The target is an ArsR/SmtB family transcription factor from the Rhizobium/Agrobacterium group: MTDRFDEKARLLASMSNAARLRLLIFIVEGELSVGALAARVGISQSALSQHLAKLRDSKLVTTRRDAQTVYYRCDHVGVQKILHILGEIALPQGDGGSTGAQDVRRPVRPTVSRKRTHKPSLAS

The starting binder is a nanobody, numbered sequentially along its chain: QVQLQESGGGLVQAGGSLRLSCAASGRTSSLVKMGWFRQAPGKEREFVATVNRNYGTTVYADFVKGRFTLSRDNAKNMVYLQMNSLKPEDTAVYYCGASTRIGRAPDEELYDYWGQGTQVTVSS

Backbone model:
Amino acid sequence: MTDRFDEKARLLASMSNAARLRLLIFIVEGELSVGALAARVGISQSALSQHLAKLRDSKLVTTRRDAQTVYYRCDHVGVQKILHILGEIALPQGDGGSTGAQDVRRPVRPTVSRKRTHKPSLAS
Amino acid sequence: QVQLQESGGGLVQAGGSLRLSCAASGRTSSLVKMGWFRQAPGKEREFVATVNRNYGTTVYADFVKGRFTLSRDNAKNMVYLQMNSLKPEDTAVYYCGASTRIGRAPDEELYDYWGQGTQVTVSS
């Protein structure tokens, strides 16, 4: 019988990394390809693959294929609730999130939702 | 207990630009997401773009293809939709929506508050 604390600790451990938190933020609200995630998080695709493998092993993310592209998404309610609470924790102004939203002329190219029949997962 | 007011709609020639604004008032501290949907006559309302208030992440519908840019001003509880390269197909009533929950941005059911809409008409 798995201890409830063991399960909660595994969830938190899977999320306890700056890169993994950032990629989860991007995919709880939409789907992204591996390439798009790497660009947004600012890490190599090799490093991203390792982080995504950890999240898949913890069952926090799911994948979809559209031809040769793999998209990732996160529908995990626990992750969504934790990210919501983390967003309410006071952080210094000028955090990267606030700055990115204010740049109308040169935004980080936002996620294009592939709502038309394809919601692929990120590469494993 | 949140009110949303759109502005900036109007008539424009194909290829032109418009900037929509949405002001939120009332108990806005609970808002997590704000964004835009649109509804053309005889069609279902469809997702256009949304921004997460805390993290600044944006999601766009596929049809946007870089033509629209969503930005925010959290101090004024405003979101803006800059619409460029407008086409007759963009003719619709544009609704501002707001949500108190993290979840998939295109899912209309997540948005608890709506404005009355602003008409955008693009003439050929």

Every structure and outcome here reflects a computer model's view of the interface, and none is a laboratory measurement.

Q: Is K33->R in CDR1 a predicted upgrade on the starting design, our first reference?

A: No, more of a sidegrade. The binder's K33 rests against target E29, and arginine forms a salt bridge with that glutamate as the pose shifts. The charges are complementary, but pairing them brings no clear gain, so lysine stays.

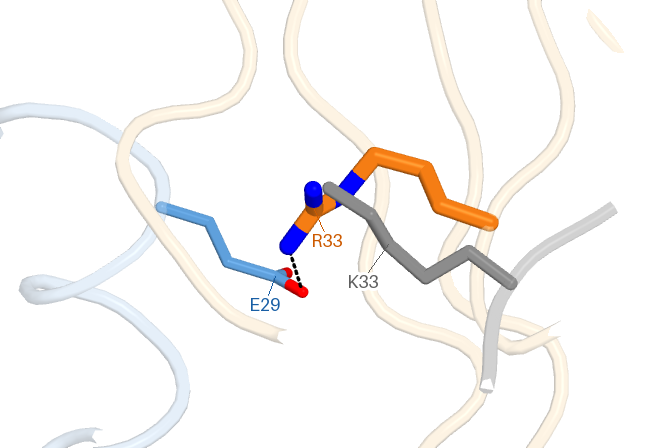
K33->R beside target E29, with the old side chain gray, the new one orange and the target blue. These views use one predicted model apiece and draw its polar contacts as dashes; the text follows the consensus of the predictions, so the two can differ.

Q: Any predicted binding penalty from N52->H and T57->F in CDR2, plus G103->M in CDR3?

A: Yes, a penalty, and the model cannot place the variant reliably. In the reference, N52 and T57 hydrogen-bond to target E29, T57 also touches target I25 and F26, and G103 grazes the surface. All three replacements are larger and may crowd the site, though none can be blamed individually.

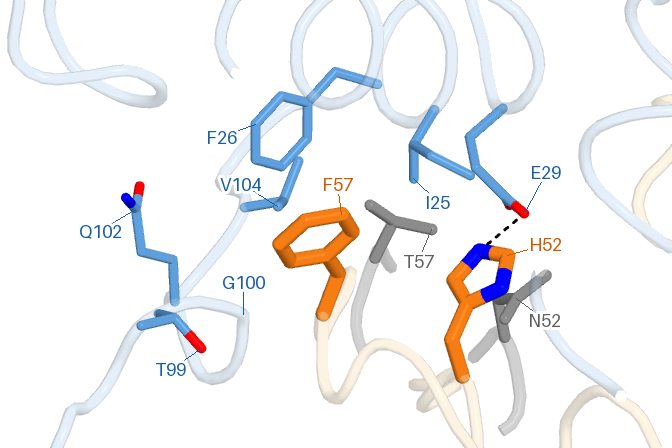
T57->F and N52->H near target I25, F26 and E29.

Q: Is the variant with V32->I, Y55->A and G56->T predicted to be the better binder?

A: No, it is predicted far worse, with no dependable pose. The binder's V32 only brushes target H84, and G56 has no steady contact. Y55, however, lies against target I25, L83 and G87 and hydrogen-bonds to the backbone of the latter two. Losing its ring and hydroxyl is the likeliest cause, although the other mutations may contribute.

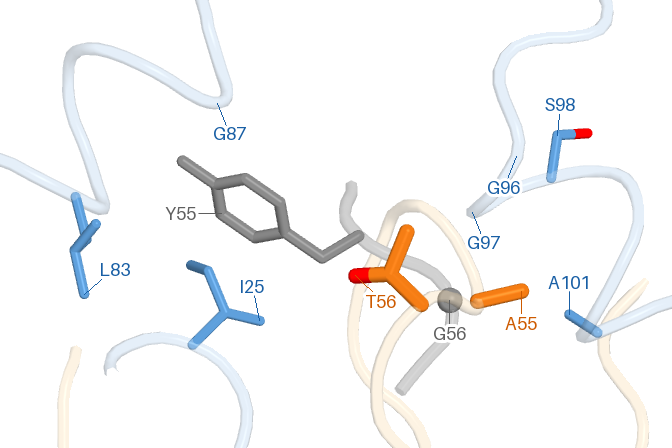
Y55->A and G56->T laid onto the reference pose, near target I25, L83 and G87.

Q: Suppose someone swapped in N54->Y in CDR2. Would that be an upgrade for predicted binding?

A: Yes, an upgrade. Asparagine touches only target G87, whereas tyrosine, in a shifted pose, covers H84, G87, E88 and L91. Glycine leaves an open patch on the target helix, and a broad ring probably suits that space while reaching its neighbors. This variant becomes the reference.

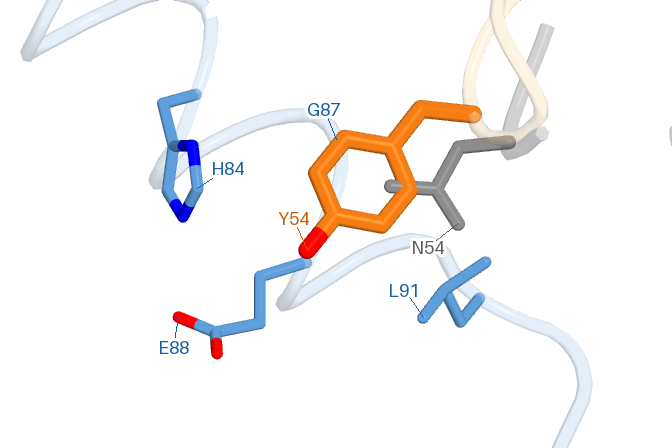
N54->Y near target H84, G87, E88 and L91, with the old binder laid onto the new pose.

Q: Does I102->A in CDR3 make the binder bind better in the model?

A: No, it is predicted to bind worse. Isoleucine nestles against target V28, L83 and H84, while alanine only skims Q80. The pose shifts, and the binder's A105 gains a backbone hydrogen bond to target E29 as N52 loses its bond to that residue. A methyl group seems too small for this largely hydrophobic patch, so I102 stays.

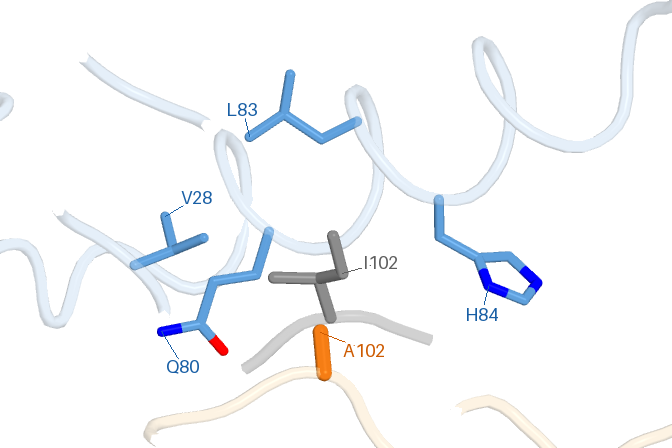
I102->A near target V28, Q80, L83 and H84.

Q: Is the CDR2 combination R53->Q, Y55->K and G56->D a predicted upgrade?

A: No, a large downgrade, leaving the placement uncertain. Neither R53 nor G56 touches the target steadily, so suspicion falls on Y55. A flexible, charged lysine is probably a poor substitute for a ring beside target I25 and L83, but the other mutations could also disturb the loop.

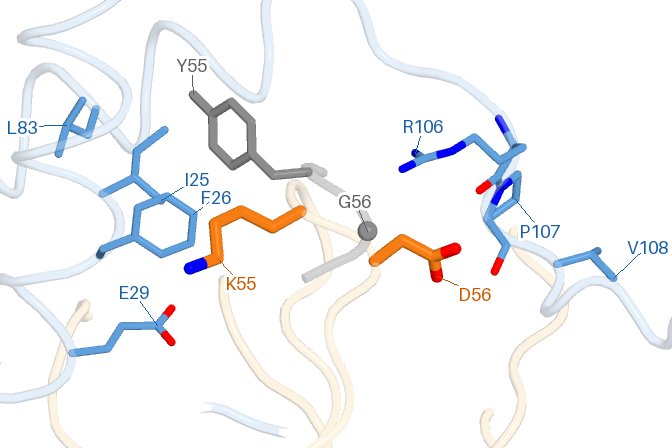
Y55->K and G56->D near target I25, F26, E29 and L83.

Q: Any predicted binding penalty from Y54->F?

A: None, and no bonus either. Phenylalanine keeps the contacts with target H84, G87 and E88 but not L91. The pose shifts, and the binder's R104 loses a backbone hydrogen bond to target V28. The even result suggests that the ring matters more here than the hydroxyl. The reference keeps tyrosine.

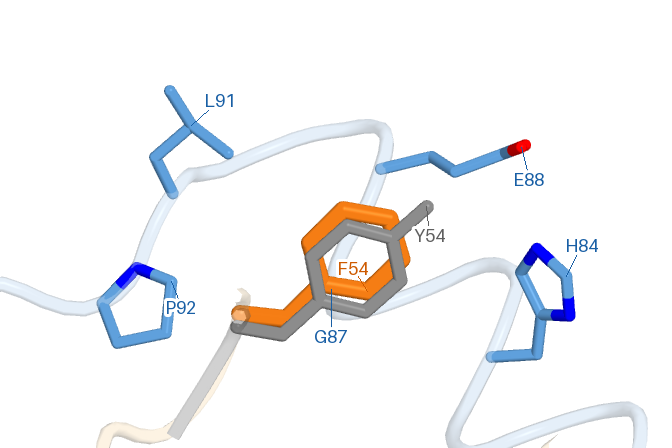
Y54->F near target H84, G87, E88 and L91.

Q: Is the Y55->L variant predicted to be the better binder?

A: No, it is predicted far worse, and no trustworthy pose emerges. This time the mutation at 55 stands alone. Leucine is hydrophobic, but it lacks tyrosine's flat ring and cannot make its side-chain hydrogen bonds to the backbone of target L83 and G87. Hydrophobicity alone appears insufficient here.

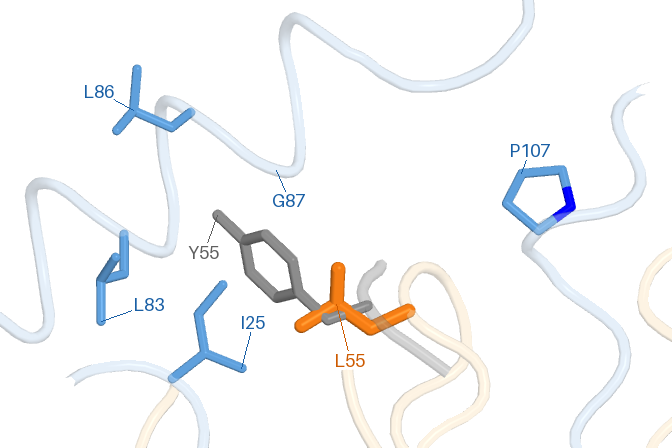
Y55->L laid onto the reference pose, near target I25, L83, L86 and G87.

Q: Suppose someone combined Y55->L with V59->A and T100->I. Would that be an upgrade for predicted binding?

A: No, a steep downgrade, again without a reliable pose. In the reference, V59 in CDR2 leans on target E29 and T100 in CDR3 grazes H84. Y55->L does comparable damage by itself, so we learn only that the added mutations do not rescue it.

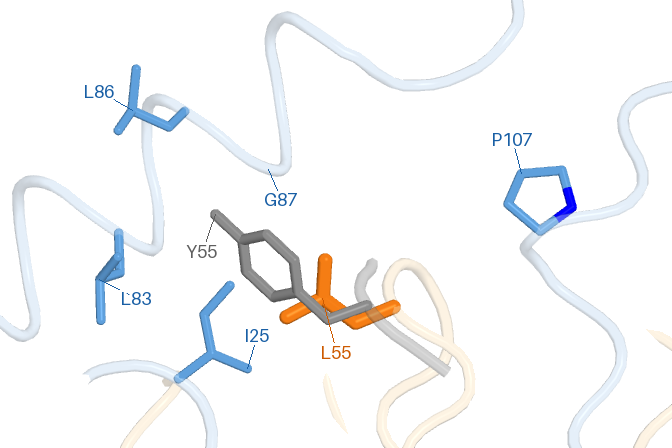
Y55->L from the combined variant, laid onto the reference pose near target I25, L83 and G87.

Q: Does N52->P make the binder bind better in the model?

A: No, it is predicted to bind far worse, and its position is unresolved. Asparagine hydrogen-bonds to target E29. Proline cannot donate that bond and also constrains the CDR2 backbone just ahead of Y54 and Y55. Either effect could explain the loss.

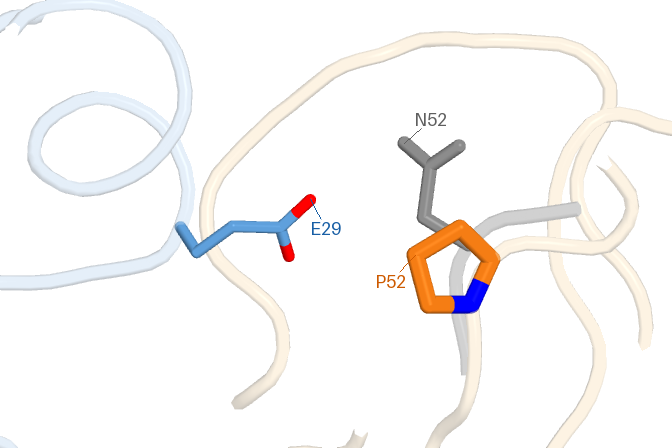
N52->P laid onto the reference pose, beside target E29.

Q: Is K33->S a predicted upgrade?

A: Yes, an upgrade. In the current reference, lysine forms a salt bridge with target E29, and serine replaces it with a hydrogen bond. The pose shifts, and the binder's R104 loses its backbone bond to target V28. These contacts do not explain the gain, though a short side chain may leave more room around E29 than lysine or arginine does. This variant is the new reference.

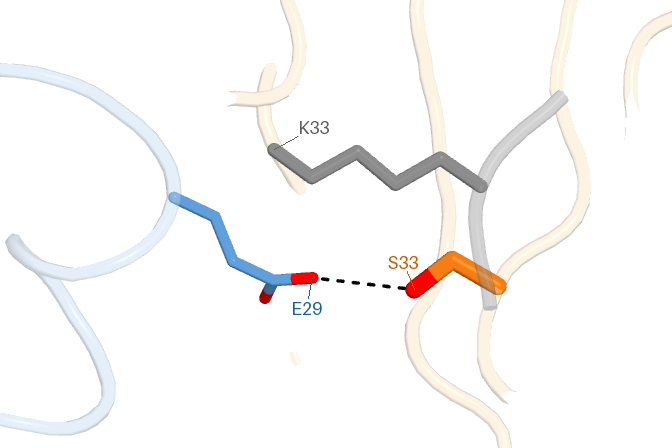
K33->S beside target E29.

Q: Any predicted binding penalty from N52->Q, Y54->P and Y55->F together?

A: Yes, a heavy penalty, with no convincing pose. Glutamine lengthens the side chain that bonds to target E29, proline removes the ring covering H84, G87 and E88, and phenylalanine lacks the hydroxyl that can bond to the target backbone. Each is a plausible cause, so this variant does not settle whether Y55->F alone is tolerated.

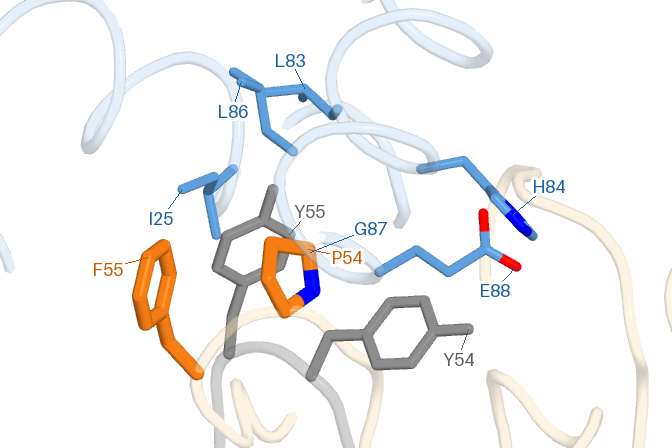
Y55->F and Y54->P laid onto the reference pose, near target I25, L83, H84, G87 and E88.

Q: Is the variant with T57->V, T100->K and R104->K predicted to be the better binder?

A: Yes, predicted better, and in a different pose. T57 touches target F26, while the similarly shaped but nonpolar valine touches both I25 and F26. Position 100 only brushes target H84 either way. The binder's R104 sits against target R73, putting like charges together, whereas K104 forms a salt bridge with D75 and a backbone hydrogen bond with V28. Better hydrophobic contact and charge pairing may both help, but no mutation is isolated. All three enter the reference.

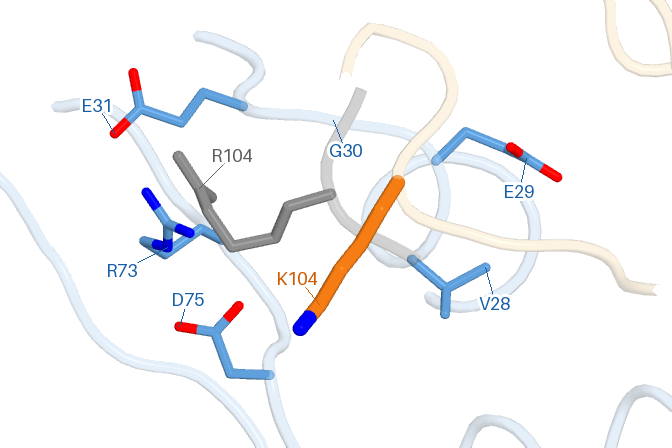
R104->K near target V28, E29, R73 and D75.

Q: Suppose someone swapped in S33->K, V57->P and K104->R. Would that be an upgrade for predicted binding?

A: No, a major downgrade, and the model finds no secure placement. S33 has no steady target contact in this reference, V57 lies against target I25 and F26, and K104 engages V28 and D75. Both K33 and R104 appear in earlier designs that dock, which makes proline a suspect, though the restored residues may also fit the new pose poorly.

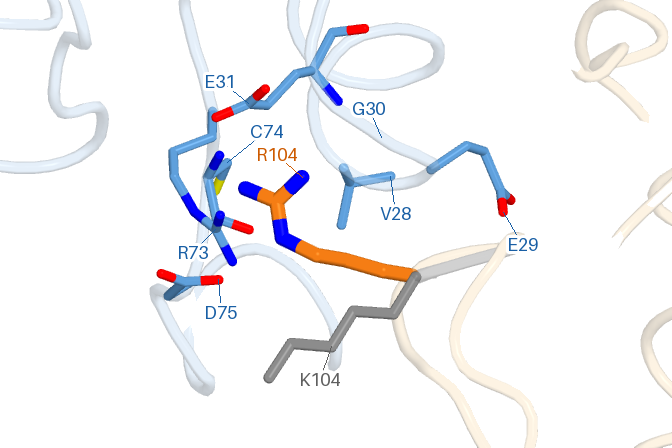
K104->R laid onto the reference pose, near target V28, R73 and D75.

Q: Do Y54->H, K100->E and G103->T make the binder bind better in the model?

A: No, it is predicted to bind far worse, with no clear pose. Histidine offers a smaller, more polar ring to target H84, G87, E88 and L91. Glutamate reverses a charge near H84, and threonine adds bulk where the binder's G103 backbone hydrogen-bonds to target E29. Their effects cannot be separated.

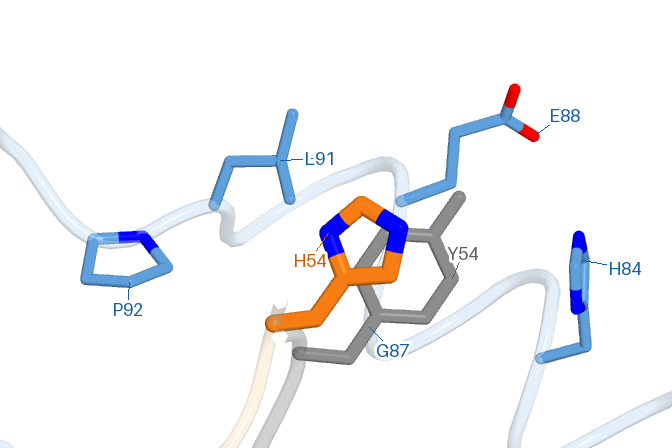
Y54->H laid onto the reference pose, near target H84, G87, E88 and L91.

Q: Is the combination Y54->A, I102->L and K104->R a predicted upgrade?

A: No, a large downgrade, with a shifted pose. A54 touches only target G87. L102 keeps L83 but loses H84 and the backbone bond to Q80. R104 gives up V28 and D75 and merely grazes E29. The binder's G103 and A105 also lose contacts with E29, while V32 gains one with H84. The interface thins in both CDR2 and CDR3, so the cost is probably shared.

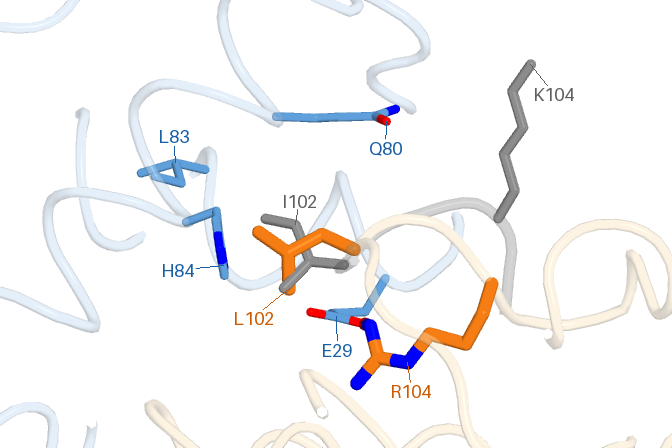
I102->L and K104->R near target E29, Q80, L83 and H84, with the old binder laid onto the new pose.

The best design overall carries K33->S, N54->Y, T57->V, T100->K and R104->K. It is predicted to bind far better than the start, with a confidently modelled interface.

Its sequence is: QVQLQESGGGLVQAGGSLRLSCAASGRTSSLVSMGWFRQAPGKEREFVATVNRYYGVTVYADFVKGRFTLSRDNAKNMVYLQMNSLKPEDTAVYYCGASKRIGKAPDEELYDYWGQGTQVTVSS

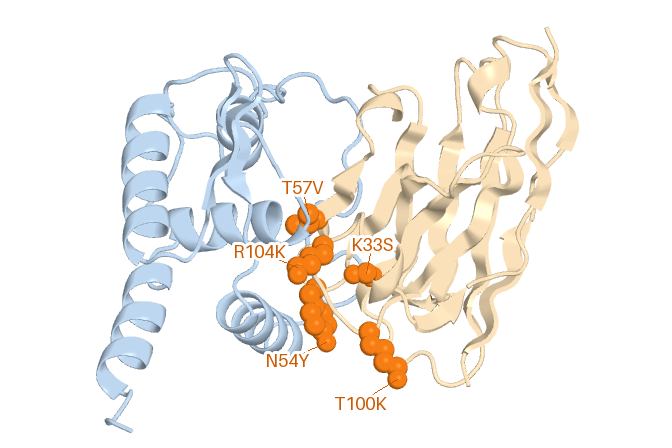
The final complex, with the target pale blue, the binder pale orange and side chains that differ from the start as orange spheres.

The predictions favor a binder whose CDR2 lays aromatic rings against the target's helices. Y55 meets target I25, L83 and G87 and bonds to the backbone, and every variant replacing it fares far worse. Position 54 favors tyrosine or phenylalanine over target H84, G87 and E88. In CDR3, position 102 favors isoleucine's hydrophobic bulk against target L83 and H84.

Target E29 is the polar hub, hydrogen-bonded by the binder's N52 and the backbones of G103 and A105, with V59 alongside. The binder's T58 adds a backbone bond to target R40. Serine is preferred to lysine at binder position 33. V57 against target I25 and F26, and K104 paired with target D75, look well suited, though their support comes from a combined variant.

The predictions argue against replacing Y55, shrinking I102 to alanine and putting proline at 52. Proline at 54 or 57 and added bulk at 103 also warrant caution, although each appears only alongside other mutations.